# Reshaping a minibinder for a SAM domain-containing protein

The target is a SAM domain-containing protein from Pleosporales.

Target sequence: MSFRALPQSADRKTLFAKLGLNDQVHRLMLEEAARSRDRLSIDPQNLTPHAKSNARVAQPYKWDQLSEMAKYSAQKDLAKYASEYTKPYYEQGWWTNGDNEENWVARWYLWHSFRYRDNRDNRGQVCE

Starting binder: QKKLRKKIKKILKNIKLSKKELKKFKKKAHKALEKIEKSGDKEAAAFFAELIDSVVEDNDVIDEEEYEEYDEMLGENKEVAQ

Predicted structure:
Amino acid sequence: MSFRALPQSADRKTLFAKLGLNDQVHRLMLEEAARSRDRLSIDPQNLTPHAKSNARVAQPYKWDQLSEMAKYSAQKDLAKYASEYTKPYYEQGWWTNGDNEENWVARWYLWHSFRYRDNRDNRGQVCE
Amino acid sequence: QKKLRKKIKKILKNIKLSKKELKKFKKKAHKALEKIEKSGDKEAAAFFAELIDSVVEDNDVIDEEEYEEYDEMLGENKEVAQ
Repeated sequence: MSFRALPQSADRKTLFAKLGLNDQVHRLMLEEAARSRDRLSIDPQNLTPHAKSNARVAQPYKWDQLSEMAKYSAQKDLAKYASEYTKPYYEQGWWTNGDNEENWVARWYLWHSFRYRDNRDNRGQVCE
Repeated sequence: QKKLRKKIKKILKNIKLSKKELKKFKKKAHKALEKIEKSGDKEAAAFFAELIDSVVEDNDVIDEEEYEEYDEMLGENKEVAQ
């Protein structure tokens, strides 16, 4: 069992080499993560206490506004409810970080999904 | 040791990097992470990976090429043959 996590900042080539991914599976994982991101982004219970107290915080919530506990829960759900085509890859991502069980594969896809959405939304501001 | 790790993370949270500096940081940091992994120190490797991600999260900006890759896979194709 792998003990190591790739950092979420690892590039696509490193991720593919580590997991043995192809483009088809990668696309499916991106789609699953986008749905998880959307669910995570609309529930104010997922906000950090600081973000909850800030009246300017609005949906969809950004990565840095969400609590680590909410992020851990989302990682577990993403891996648990993954399709039969993607689940074997999420299963390679489990590891223990101190007292917490984490999934670095799920975390990679979640964080990158936020990166994409936030940039896409900024581009939409220009186009209206 | 846990105390020290939390202090280091707080210090790194205040670092602001330009786009060029972030690219250099990522390149050097991932290379250093590889060396730590090869040394067999799994705890140090996991901690260093967390440090990298903390710095990247505070400074990250998706570049155009990277965005286009995601958009092709998730979004509608916007290149329209007219």

Every structure and outcome here is computed, and none has been confirmed by experiment.

## 1. K26E and Y70H

The starting binder is our first template, which a mutant replaces only by beating it. Its K26 grazes target S9, while Y70, in helix 4, lies against target L30, H112 and Y116. Does this mutant bind more or less tightly?

Prediction: Less tightly. E26 hydrogen-bonds to target S9, but binder H30 lets go of that serine, and the smaller H70 loses target H112. Either loss could matter.

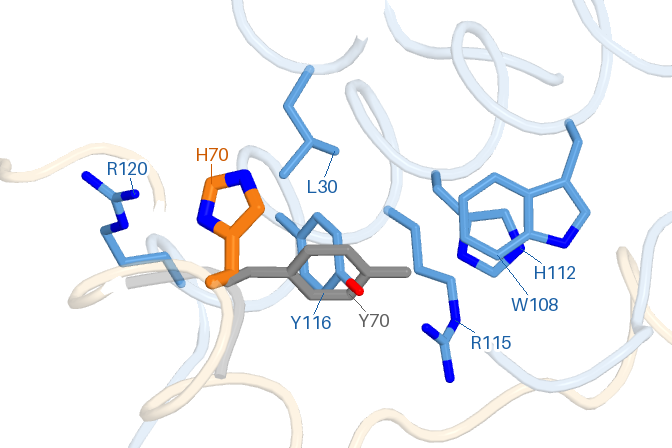
Y70H near target L30, H112 and Y116, with the old side chain gray, the new orange and the target blue. These views use one predicted model apiece and draw its polar contacts as dashes; some don't hold up in repeat predictions, and the text doesn't count them.

## 2. I62D and E66Y

Loop residue I62 rests on target R115 and N119, and E66 salt-bridges that arginine. Do these substitutions improve the binder?

Prediction: No, binding worsens. Y66 hydrogen-bonds to target H112, which probably cannot repay the lost bridge and loop packing.

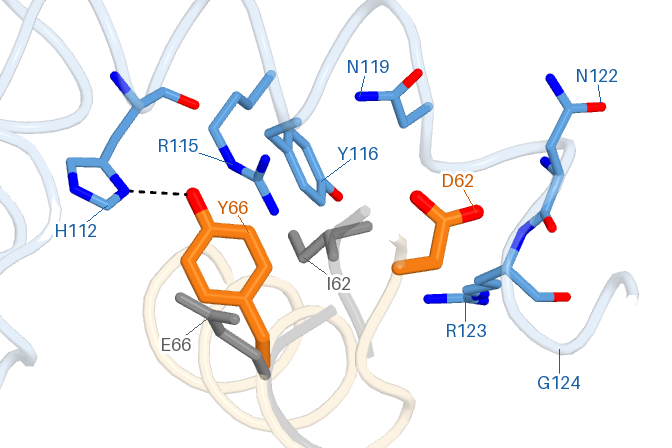
I62D and E66Y near target H112, R115 and N119.

## 3. I62M and V80A

I62 leans on target R115 and N119, while V80 has no lasting contact. Does this mutant bind more poorly than the template?

Prediction: No, far more strongly, and it becomes the template. M62 keeps both partners, adds target Y116 and hydrogen-bonds to N119 through its backbone. Binder E57 also gains a salt bridge to target R107. With A80 still unengaged, flexible, nonpolar methionine is the likelier cause, though it is not tested alone.

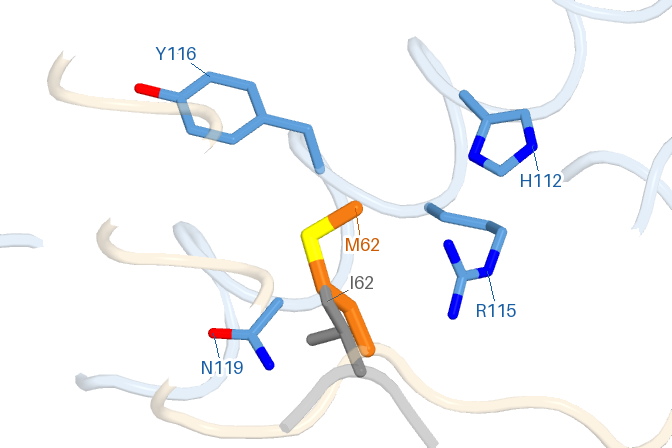
I62M near target R115, Y116 and N119.

## 4. E43M, E50I, D53T and M62F

In helix 3, E43 and E50 only brush the target, but D53 bonds to target R4 and the backbone of Q8 and S9. M62 nestles against target R115, Y116 and N119. Is this set harmful or helpful?

Prediction: Very harmful. No reliable binding arrangement emerges, so contacts cannot identify a culprit.

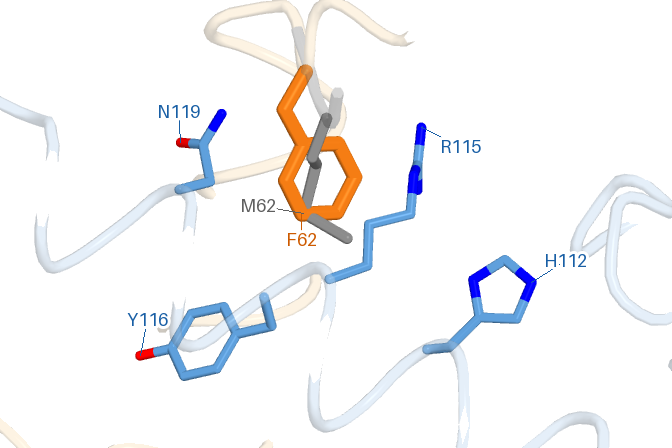
M62F near target R115, Y116 and N119.

## 5. E43L and K78Y

E43 skims target F3, and loop residue K78 has no regular partner. How does the bound state respond?

Prediction: It is essentially unchanged, so the template stays. L43 settles on target F3, Y78 remains free, and binder E69 loses its salt bridge to target R12. These effects may be small or cancel.

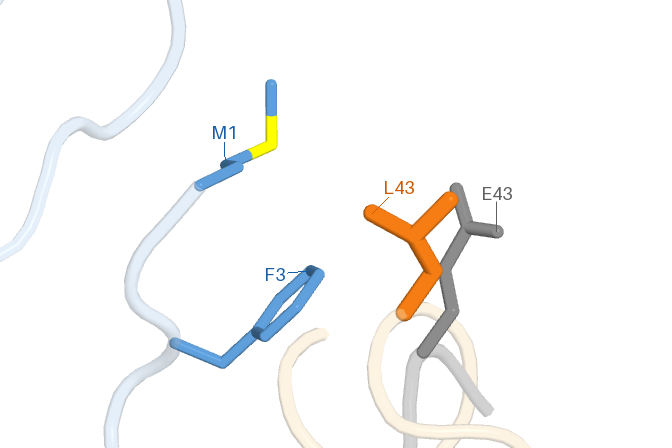
E43L near target M1 and F3.

## 6. A49R, Y67L, E69D and L74M

A49 touches target P7. In helix 4, Y67 and L74 both contact target Y116, and E69 pairs with target R12. Is binding tighter or looser?

Prediction: Looser. R49 gains contacts and L67 keeps its partners, but the shorter D69 loses target R12, M74 loses target Y116, and binder D53 loses bonds to target R4 and S9. The losses may add up.

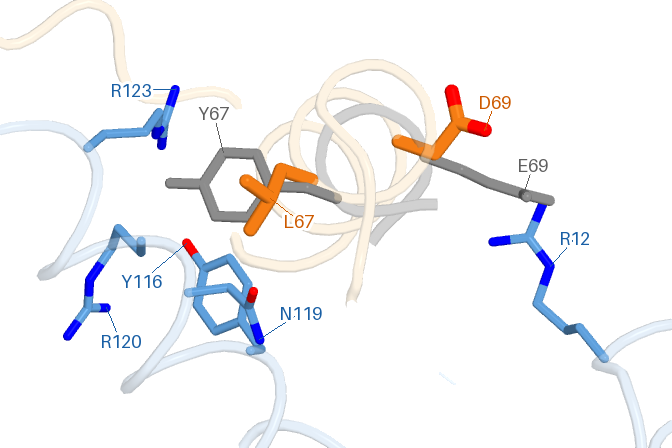
Y67L and E69D near target R12, Y116 and R120.

## 7. A49V and D60I

A49 sits on target P7, while loop residue D60 touches target W111 and salt-bridges R115. Is the binder improved?

Prediction: No, it binds more weakly. V49 adds target R4 and L6, but I60 trades aspartate's contacts for a backbone hydrogen bond to target N119. Removing the charge beside the arginine plausibly hurts.

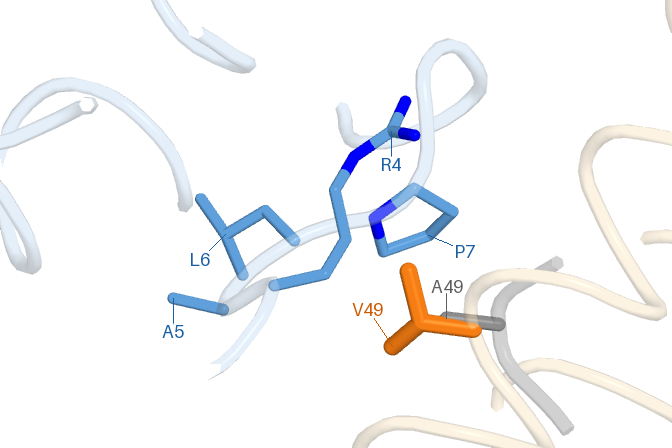
A49V near target R4, L6 and P7.

## 8. E37K, D60E, D63P and Y70E

E37 grazes target A5, D60 pairs with target R115, D63 is unengaged, and Y70 covers target L30, H112 and Y116. Would you expect poorer binding?

Prediction: Yes, far poorer. The binder cannot be placed with confidence. A charge on a largely nonpolar patch, or proline constraining the loop, might be responsible.

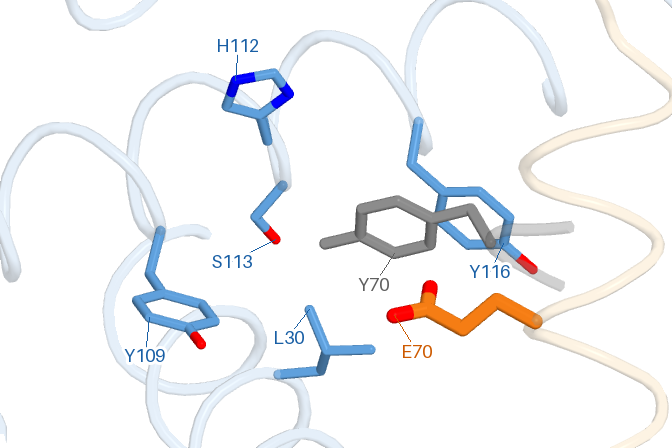
Y70E, laid onto the template's pose, near target L30, H112 and Y116.

## 9. Y67I and M73E

Y67 spans target Y116, N119, R120 and R123, while M73 meets target D23, H26 and L30. Do these substitutions help or harm the complex?

Prediction: They harm it. E73 bonds to target R12 and H26 but leaves L30, and I67 loses target R120. Binder E69 gives up R12, so the mutant seemingly swaps one salt bridge for another while sacrificing packing.

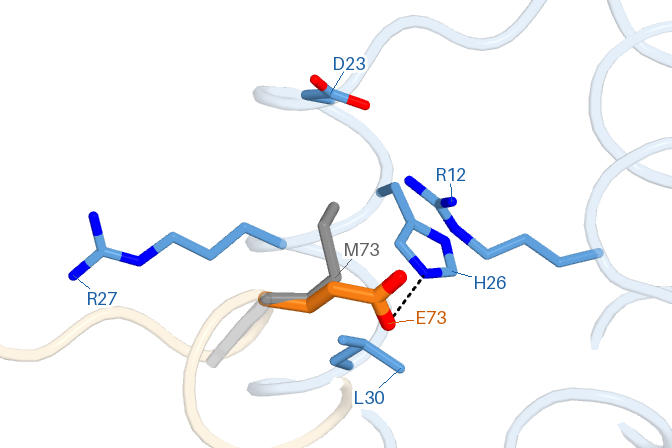
M73E near target R12, H26 and L30.

## 10. D53L and M62T

D53 holds target R4 and the backbone of Q8 and S9, while M62 lies across target R115, Y116 and N119. What happens to the bound state?

Prediction: It is greatly destabilised. The binder shifts, and the short T62 loses steady contact. L53 touches target Q8 and W111, but its side chain cannot hydrogen-bond. Two anchors have probably gone together.

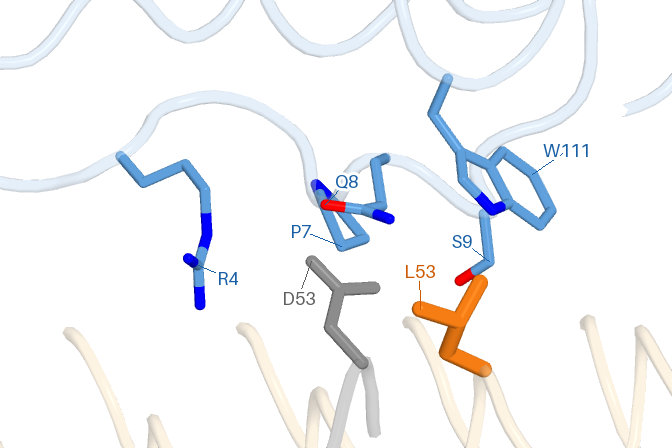
D53L near target Q8, S9 and W111.

## 11. E64H, E68D, E69R and E76D

E64 and E69 salt-bridge target R123 and R12 respectively, while binder E68 and E76 make only glancing contact. Does affinity rise or fall?

Prediction: It falls. H64 offers target R123 just a hydrogen bond, R69 puts positive charge beside target R12, and neither new aspartate engages. Poorer charge matching is the likely reason.

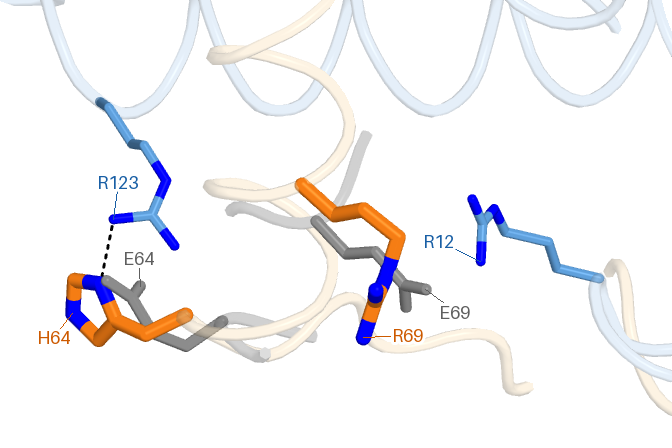
E69R and E64H near target R12 and R123.

## 12. L33Y, K42I, Y70L and M73Q

L33 touches target P7, K42 touches target F3, and Y70 and M73 share target L30. Does this make a better binder?

Prediction: No, a weaker one. Y33 gains a hydrogen bond to target A5's backbone and I42 keeps its partner, but L70 loses target H112 and Q73 loses target D23. Thinner packing along helix 4 may outweigh the gain.

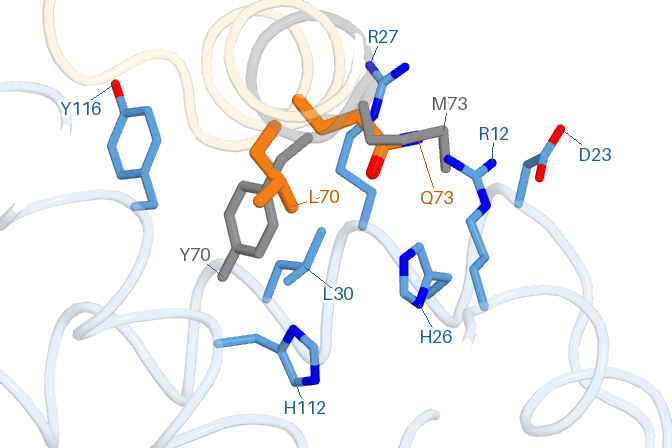
M73Q and Y70L near target H26, L30 and H112.

## 13. E43L, V56L, E57D and E66S

E43 brushes target F3, V56 rests on target S9 and W111, and E66 pairs with target R115. E57 engages target Q8, W63, R107 and W111. Does binding suffer?

Prediction: Yes, severely. The shorter D57 keeps hydrogen bonds to target Q8 and W63 but loses R107 and W111, while L56 and S66 largely disengage. These losses are likelier culprits than E43L, tolerated in mutant 5.

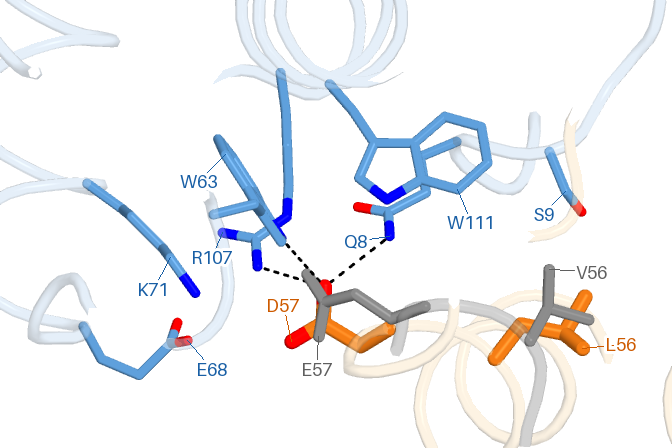
E57D and V56L near target W63, R107 and W111.

## 14. E37I, A49I, L51A and Y67I

E37, in helix 2, skims target A5, A49 touches target P7, and L51 has no steady target partner. Y67 contacts target Y116, N119, R120 and R123. Is the combination harmful or helpful?

Prediction: Helpful, and all four substitutions enter the template. I37 reaches target F3, and I49 covers target F3, A5 and P7. A51 stays unengaged, and I67 retains only target N119 and R120. Nonpolar packing around the phenylalanine plausibly drives the gain, though no substitution is isolated.

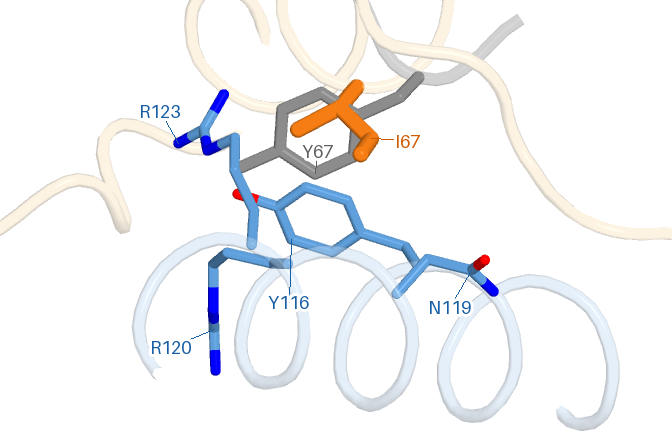
Y67I near target Y116, N119, R120 and R123.

## 15. E57K and E66D

E57 contacts target Q8, W63, R107 and W111, while E66 bridges to target R115. How is the bound state affected?

Prediction: It is strongly destabilised. K57 pairs with target D64 but abandons glutamate's partners, and D66 scarcely reaches target R115. The new salt bridge apparently cannot replace that network.

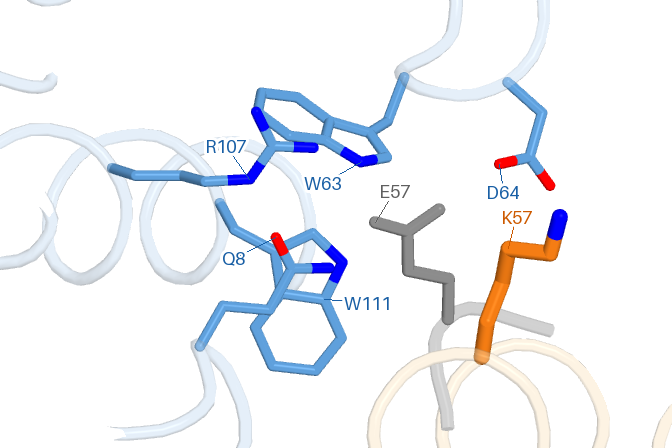
E57K near target W63, D64 and R107.

## 16. D53N, V61F, E64L and E76Q

D53 touches target P7 and hydrogen-bonds to Q8's backbone, and V61 grazes target R115. E64 and E76 salt-bridge target R123 and R120 respectively. Is binding stronger or weaker?

Prediction: About equal, so the template stays. N53 preserves the hydrogen bond, and F61's backbone bonds to target R115. Both salt bridges vanish, suggesting that they are dispensable or compensated.

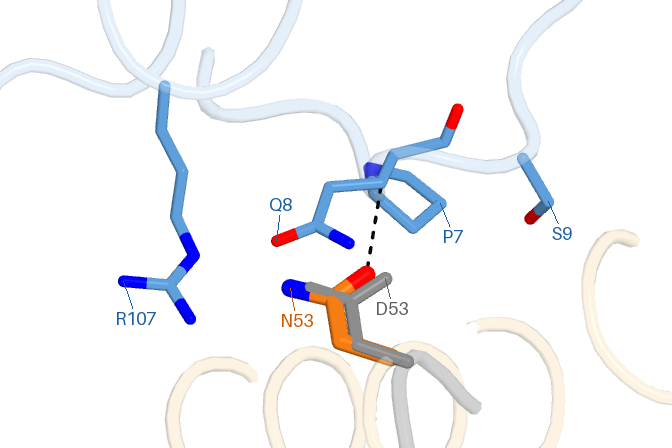
D53N near target P7, Q8 and S9.

## 17. H30I and D53T

H30, in helix 2, hydrogen-bonds to target S9, and D53 to the backbone of target Q8. Is this pair an improvement?

Prediction: No, binding is far worse. Both hydrogen bonds disappear, and some packing against target F3, A5 and W95 goes too. The original polar pair may hold the target's N-terminal loop in place.

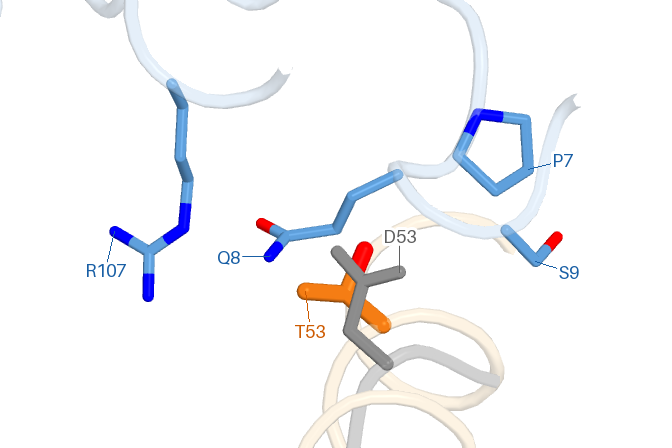
D53T near target Q8, S9 and R107.

## 18. I37L and D53N

I37 lies against target F3, and D53 against target P7 and Q8. Does this mutant bind more poorly than the template?

Prediction: Yes. L37 keeps target F3 and N53 keeps target Q8, though not P7, while binder M62 loses its hydrogen bond to target N119. D53N is tolerated in mutant 16, and these modest changes do not clearly explain the decline.

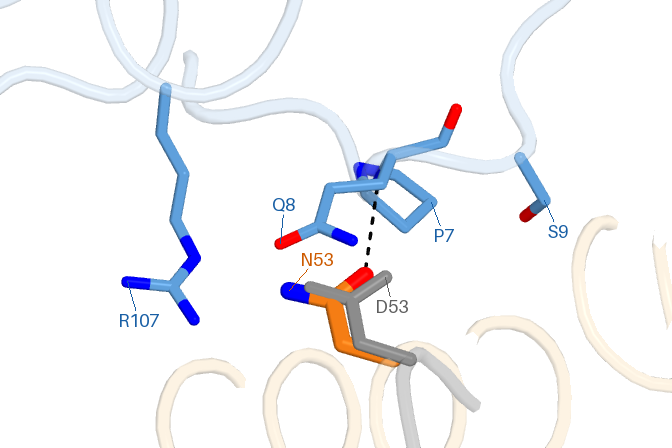
D53N near target P7, Q8 and R107.

## What this target wants

The best design is mutant 14, carrying E37I, A49I, L51A, I62M, Y67I and V80A. It is predicted to bind far better than the start, with a confidently modelled interface.

Final binder: QKKLRKKIKKILKNIKLSKKELKKFKKKAHKALEKIIKSGDKEAAAFFIEAIDSVVEDNDVMDEEEIEEYDEMLGENKEAAQ

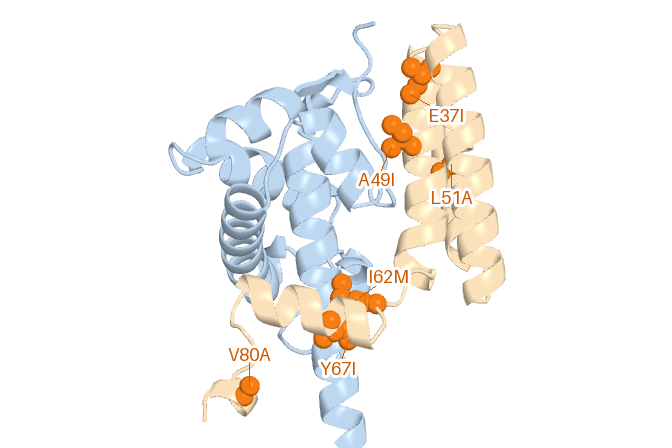
The final complex, with the target pale blue, the binder pale orange and side chains that differ from the start as orange spheres.

Because substitutions come in groups, individual preferences are inferences. Along the target's N-terminal loop, the predictions favor isoleucines at binder positions 37 and 49 for nonpolar packing, with H30 and D53 supplying hydrogen bonds. They also favor a full-length glutamate at 57 reaching target R107, and acidic D60 and E66 around target R115. Methionine at 62 suits target R115, Y116 and N119, while aromatic Y70 and nonpolar M73 cover target L30.

The predictions disfavor shortening or reversing the charge of binder E57, placing leucine or threonine at 53, short polar residues at 62, acids at 70 or 73, and positive charge beside target R12. New contacts rarely appear to repay the loss of these established ones.